The target is a DNA/RNA-binding protein with an Alba-like domain, from Zygosaccharomyces: MSTVEYRNNETGLQLSNYSECLKFIQEHVVPDMLTGSIPNHEMSYRKVTKNDSIRRMIDRLQSESTPTICVFSYGPHIQKMLSILEIYTKTMYKENKSVKLHQWNKLNWFVNKVESCNELIHTRRRVPILVVIIERDDDQQTSKVQLESKGFTRQS

The starting binder is a nanobody: QVQLQESGGGLVQAGGSLRLSCAASGTYSSIDIMGWYRQAPGKEREFVATIIGLRITDYADSVKGRFTISRDNAKNTVYLQMNSLKPEDTAVYYCAVSASGAENPDYFEDYWGQGTQVTVSS

The predicted pose of the binder on its target:
């Protein structure tokens, strides 16, 4: 029996249910991390799973009309996310060398508790949640102050 | 499966610098998250810095601008460059690796070093 927790509260999630976990991250984890720093209508959200097509995701990221994109994933899906972000950044820069992309990172964690039938044995495993904010606009001064105050680390 | 060997701790005066190293050996089957945590006497272990893959980094607010995490994939070693050290940085520093397991890819397994003492005198 396993129990997934966030901030010491049971979530009712199963880690293998990618859509439910990613929905939870978008609805609860990202808002906690941002606390109103960027209005929702100025931000697009992109969930990533290990099963996503890199090409299709690059196309979606390039077609976003909002100045800010929040890309996020958890656990085993993070590798695909890193690949997508690297290719996206290189593609945008290659197409327009004067483009300004600013990337902000922050880790968070689920905790997975695994209980055995033997009540003397249980394990806790952390499951990483990676949230990346990409800004594609010239007005990065305001977002920089807000994101740094929320603990995000500037990548670029 | 992953073994961690830490080095570089010691005694330093306030305002000084230290560089911690952590060599990881063993099997890497997927993405790993390497980092540093610290524990001061009487306090809970706290996050210091992580590096995800080669380039994505994250830092605790208390060390931003003073500490830099980096990684040398050729040696599979993570470093923590600590500058402008303060007495409140005094702690045992632990290297940590979180790596996705081949048998259970939905879970990351945590591996910890034995810790290295950093003492910053006033």
């Amino acid at each position: 029996m396993s129990t997934v927790e966030y901030r010491n509260n049971e979530t009712g999630l199963q880690l293998s249910n990618y859509s439910e976990c990613l929905k939870f991250i978008q609805e609860h984890v990202v808002p906690d991390m941002l606390t109103g720093s960027i209005p929702n209508h100025e931000m697009s959200y992109r969930k990533v799973t290990k099963n996503d097509s890199i090409r299709r995701m690059i196309d979606r990221l390039q077609s976003e009309s909002t100045p800010t994109i929040c890309v996020f994933s958890y656990g085993p899906h993070i590798q695909k996310m890193l690949s997508i972000l690297e290719i996206y950044t290189k593609t945008m820069y290659k197409e327009n060398k004067s483009v300004k992309l600013h990337q902000w990172n922050k880790l968070n964690w689920f905790v997975n508790k695994v209980e055995s039938c033997n009540e003397l044995i249980h394990t806790r495993r952390r499951v990483p949640i990676l949230v990346v904010i990409i800004e594609r606009d010239d007005d990065q001064q305001t977002s920089k102050v807000q994101l740094e105050s929320k603990g995000f680390t500037r990548q670029s | 499966q992953v073994q961690l060997q830490e080095s570089g701790g010691g005694l330093v005066q306030a305002g000084g610098s230290l560089r911690l190293s952590c060599a990881a050996s063993g099997t890497y089957s997927s993405i790993d998250i390497m980092g540093w945590y610290r524990q001061a006497p009487g306090k809970e272990r706290e996050f210091v810095a992580t590096i995800i893959g080669l380039r994505i980094t994250d830092y605790a607010d208390s060390v931003k601008g003073r500490f830099t995490i980096s990684r040398d994939n050729a040696k599979n070693t993570v470093y923590l460059q600590m500058n402008s050290l303060k007495p409140e940085d005094t702690a045992v520093y632990y290297c940590a690796v979180s790596a996705s397991g081949a048998e259970n890819p939905d879970y990351f397994e945590d591996y910890w070093g034995q810790g290295t003492q950093v003492t910053v005198s006033s």

The site spans strands, helices and loops of the target. The nanobody's CDR2 meets a largely nonpolar surface around target L107 and L130, while CDR3 lies over target P128 and reaches the positively charged R126. Residues are numbered sequentially along each chain, not by an antibody scheme.

All structures and outcomes here come from computational prediction, and none has been tested experimentally. Each mutant is made from, and compared with, the best design so far, called the incumbent.

## Mutant 1

I52→P + Y107→F + F108→I ranks far worse than the starting nanobody. Binder I52 originally rests on target L107 and L130, Y107 on target L15 and N112, and F108 on target G75, P76 and P128. With all three changed, no reliable pose emerges, and the fault cannot be traced to one substitution.

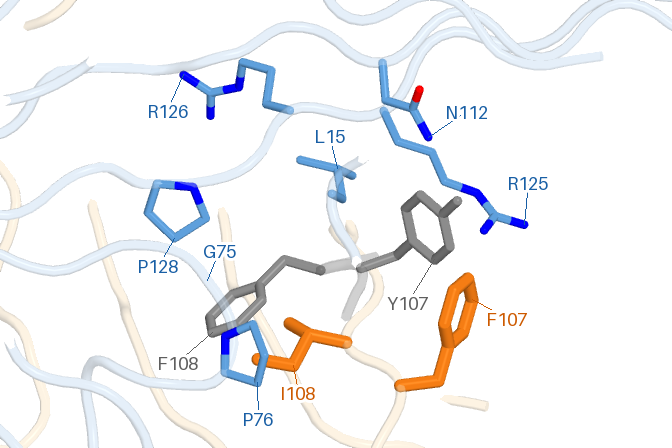
F108→I and Y107→F, laid onto the earlier pose near target L15, N112 and P128, with old side chains gray, new ones orange and target residues blue. Throughout, dashed lines are the polar contacts of just the one model drawn; a bond that most other predictions lack is treated as absent in the text.

## Mutant 2

With S100→P, the modelled interaction gets much stronger, and this mutant becomes the incumbent. Neither serine nor proline at this CDR3 position makes lasting contact with the target. Elsewhere, binder I33 gains target L107, and binder I52 and I56 reach target L82. Proline restricts the backbone, so it may help by holding the loop in a suitable shape.

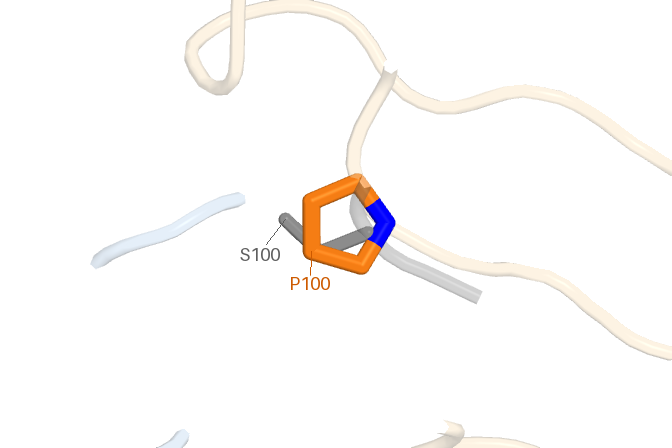
S100→P, with no target residue near enough to draw.

## Mutant 3

D106→A + D110→N ranks worse and is dropped. Binder position 106 only grazes the target before and after. D110, however, forms a salt bridge with target R126 and hydrogen-bonds to its backbone, whereas the neutral asparagine hardly reaches it. Losing that charge pair is the likelier cause.

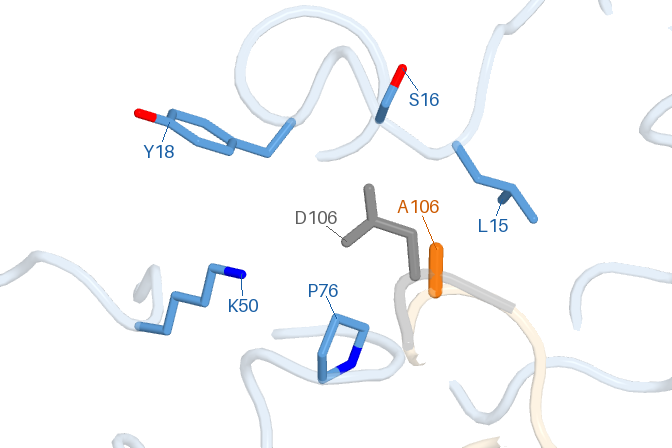
D106→A near target Y18, K50 and P76.

## Mutant 4

For I33→A + D110→Y, the ranking is far worse. Alanine shortens the CDR1 side chain that lies against target L107 and P128, and tyrosine removes the charge facing target R126. Either could matter, but the complex is too uncertain to show new contacts.

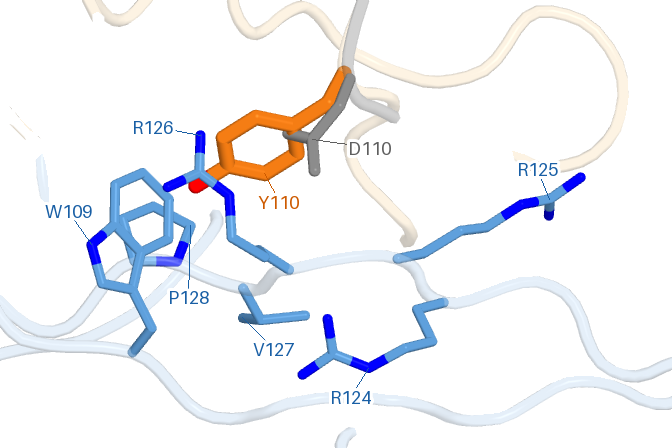
D110→Y, laid onto the earlier pose beside target W109 and R126.

## Mutant 5

G53→W + F108→Q also ranks far worse, with no dependable pose. Binder G53 sits at the edge of target L82, where tryptophan may lack room. Glutamine puts a polar group where binder F108 covers target G75, P76 and P128, probably a poor match for proline rings.

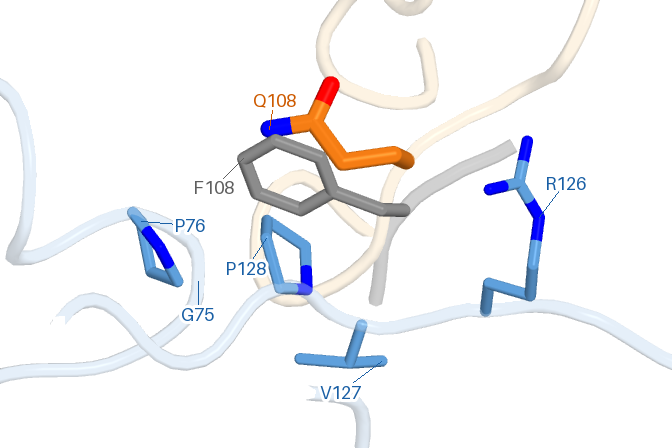
F108→Q near target G75, P76 and P128.

## Mutant 6

The modelled interaction gets much weaker with I52→F + D58→S. In CDR2, the phenylalanine keeps target L82 but exchanges L130 for I78. Serine gives up the aspartate's hydrogen bonds to target T153 and the L107 backbone, and binder T57 loses its backbone bond to target N105. Together, the changes appear to unseat the loop.

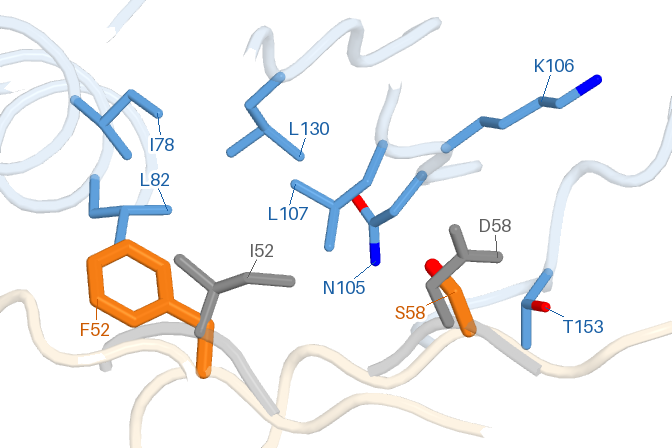
I52→F and D58→S among target I78, L82, L107, L130 and T153.

## Mutant 7

R55→K + D58→L + F108→L ranks better and takes over as incumbent. Binder K55 keeps the backbone hydrogen bond to target Q155. L58 trades the aspartate's hydrogen bonds for packing along target N105, K106 and L107, suggesting that nonpolar bulk can replace them.

In CDR3, L108 leaves target G75 and P76, lies against W109 and P128, and pairs backbone to backbone with R126. Binder Y107 also gains a hydrogen bond to target N112. No one substitution can be given the credit.

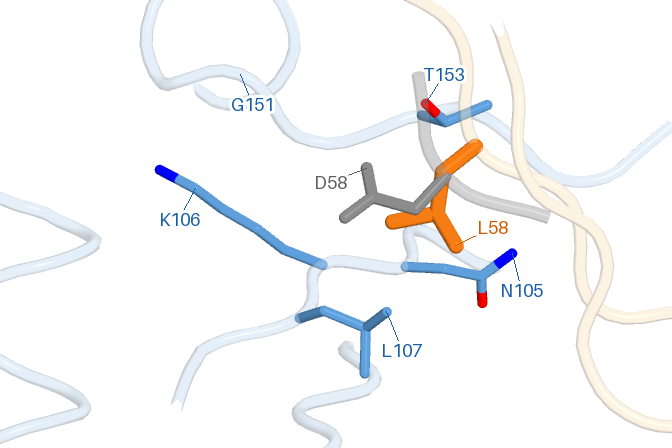
D58→L beside target N105, K106, L107 and T153.

## Mutant 8

On its own, D110→Y ranks far worse. The tyrosine still lies against target R126 but cannot form the salt bridge, and several CDR1 contacts vanish. A new salt bridge from binder D106 to target K50 does not compensate. This isolated change suggests that position 110 needs charge more than contact area.

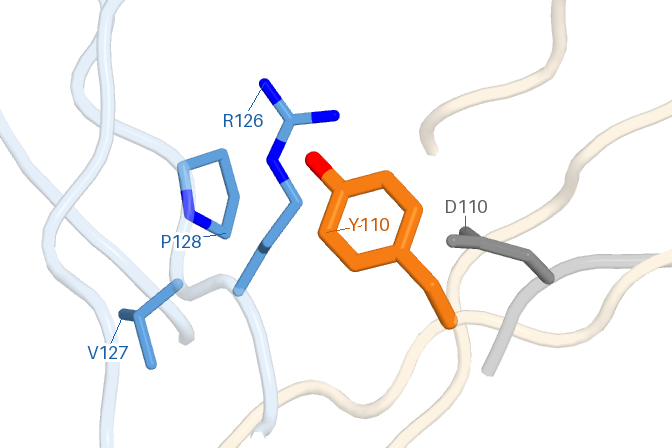
D110→Y next to target R126, V127 and P128.

## Mutant 9

I56→Y makes the modelled interaction much weaker. The CDR2 isoleucine rests on target N105, whereas tyrosine reaches target L82, L85 and V132 and hydrogen-bonds to Q103. Meanwhile, binder I33 loses target L107, and binder Y107 loses its hydrogen bond to target N112. The larger ring may win local contacts at the expense of the overall fit.

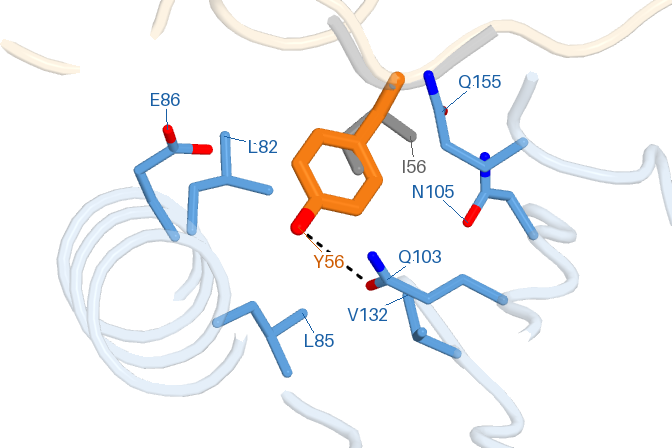
I56→Y among target L82, L85, Q103, N105 and V132.

## Mutant 10

I33→A + I56→G + D106→N ranks far worse, and no convincing pose is found. In the incumbent, binder I33 touches target L107, W109 and P128, binder I56 touches target N105, and binder D106 touches target P76. Stripping back both isoleucines plausibly removes too much nonpolar surface.

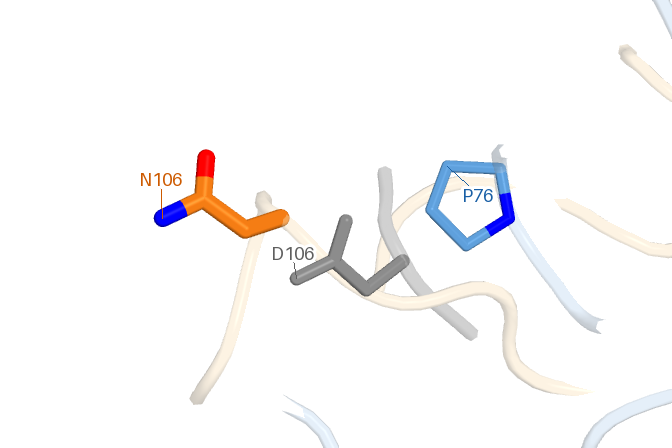
D106→N near target P76.

## Mutant 11

The combination S30→L + I56→V + Y107→K gives a much weaker modelled interaction. In CDR1, leucine forfeits the serine's hydrogen bond to target Q79. Binder V56 retains target N105 and adds L82. The greatest visible loss is at binder 107: tyrosine spreads over target L15, N112, R125 and V127, while lysine holds no lasting contact.

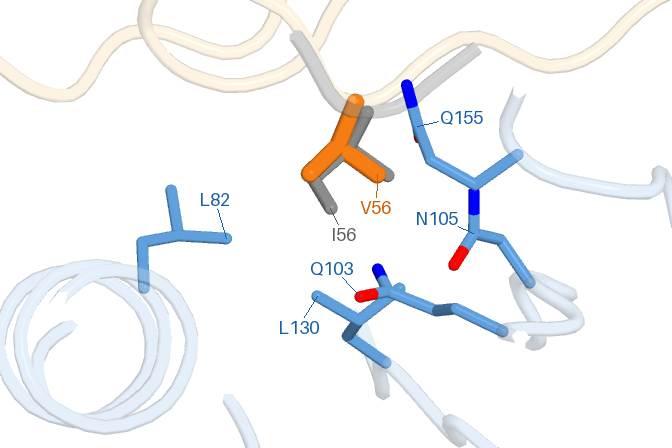
I56→V near target L82, N105 and L130.

## Mutant 12

L58→F + Y107→R ranks far worse. Binder F58 keeps the leucine's partners and adds target L130, but the pose shifts and binder T57 loses its backbone bond to target N105. Arginine replaces the tyrosine's packing with a positive charge close to target R125. Repulsion is a likely contributor, though the larger ring at 58 may share the blame.

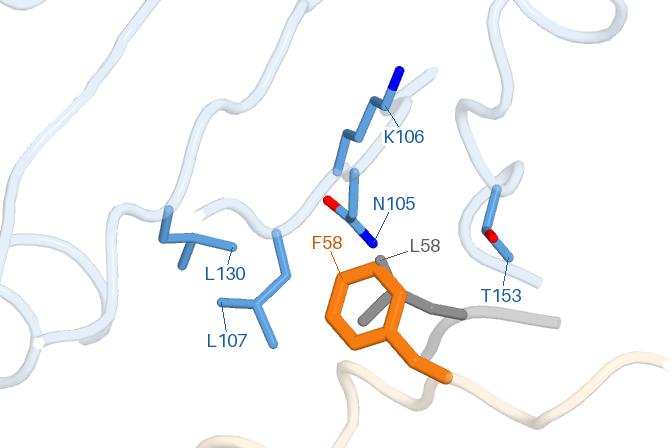
L58→F against target N105, K106, L107 and L130.

## Mutant 13

With L58→I + L108→P, the design ranks better and replaces the incumbent. Isoleucine covers the same stretch, target N105 to L107. Proline gives up target W109 and the backbone bond to R126, settling on V127 and P128.

Binder T50 regains target L107 and binder I52 regains target L130, though contacts with target Q79 and the hydrogen bond to target N112 disappear. These exchanges do not clearly explain the gain; a stiffer CDR3 is one possibility.

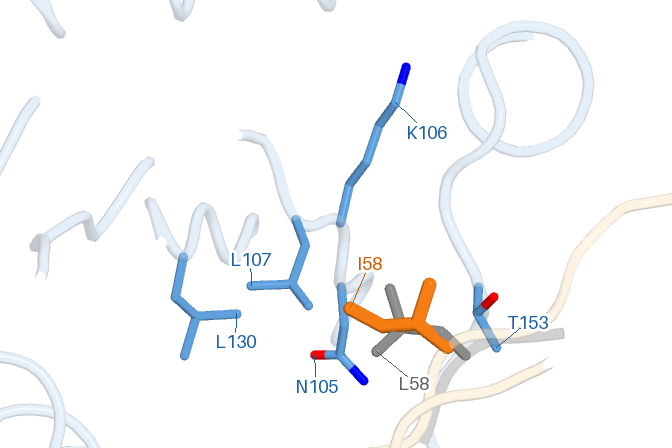
L58→I along target N105, K106 and L107.

## Mutant 14

I52→T + I58→D ranks far worse and yields no trustworthy pose. Binder I52 contacts target L82, L107 and L130, and binder I58 lines target N105 to L107. Making both polar probably undermines this nonpolar patch. Aspartate at 58 does support a pose in earlier designs, so it cannot simply be blamed alone.

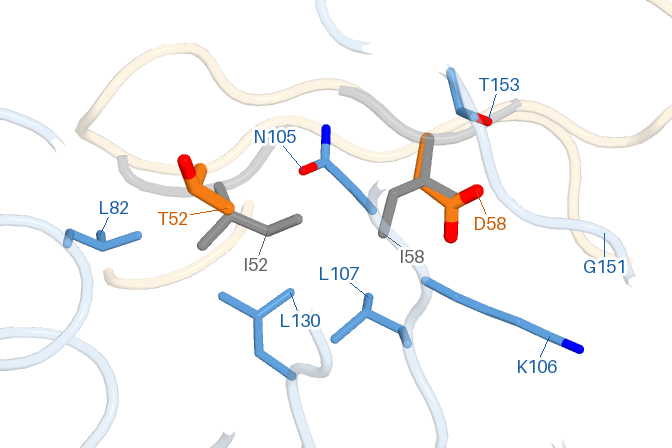
I58→D and I52→T, laid onto the earlier pose near target L82, L107 and L130.

## Mutant 15

The modelled interaction gets weaker with I56→L + T57→S + D110→F, so the incumbent stays. Binder L56 keeps target L82 and N105 and adds L130, and binder S57 preserves the backbone bonds to target N105 and Q155. Phenylalanine, however, abandons the salt bridge with target R126 to lie on W109, which probably accounts for the decline.

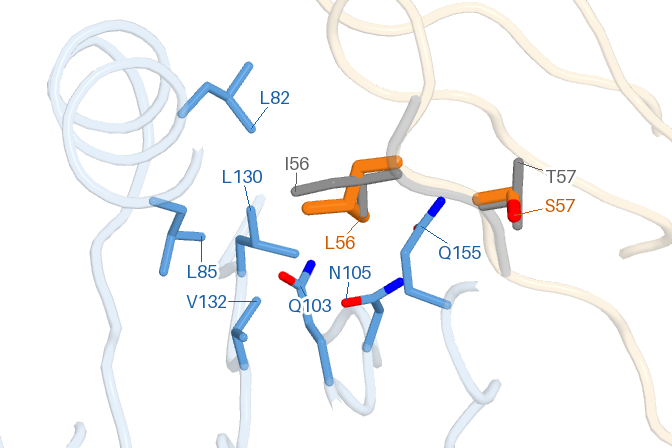
I56→L and T57→S near target L82, N105, L130 and Q155.

## What the target wants

The best design is mutant 13, which carries R55→K + D58→I + S100→P + F108→P. It ranks far better than the start, and its interface is predicted with confidence: QVQLQESGGGLVQAGGSLRLSCAASGTYSSIDIMGWYRQAPGKEREFVATIIGLKITIYADSVKGRFTISRDNAKNTVYLQMNSLKPEDTAVYYCAVSAPGAENPDYPEDYWGQGTQVTVSS

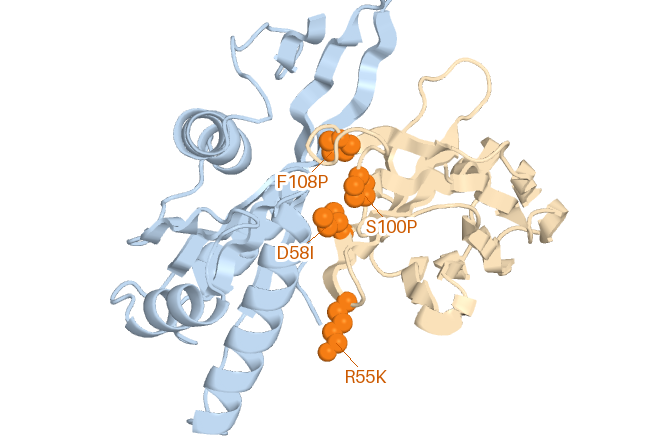
The final complex, with the target pale blue, the binder pale orange and side chains that differ from the start as orange spheres.

The predictions favor medium-sized aliphatic side chains at binder positions 33, 52, 56 and 58, covering target L82, N105, L107, P128 and L130. Isoleucine fills all four in the best design, while backbone hydrogen bonds from binder 55, 57 and 59 hold CDR2 against target N105, T153 and Q155.

In CDR3, they favor proline at 100, the only substitution to improve the ranking by itself. Leucine or proline at 108 suits target P128, and tyrosine at 107 suits target L15 and N112. Negative charge complements the basic side of the site: binder D110 pairs with target R126, and in the best design binder E109 meets target R125 and binder D106 meets target K50.

The predictions argue most directly against tyrosine at binder 56 or 110, and every mutant lacking the charge at 110 ranks lower. Evidence from combined substitutions also discourages positive charge at 107, aromatic rings at 52, 53 or 58, and trimming the isoleucines to alanine or glycine.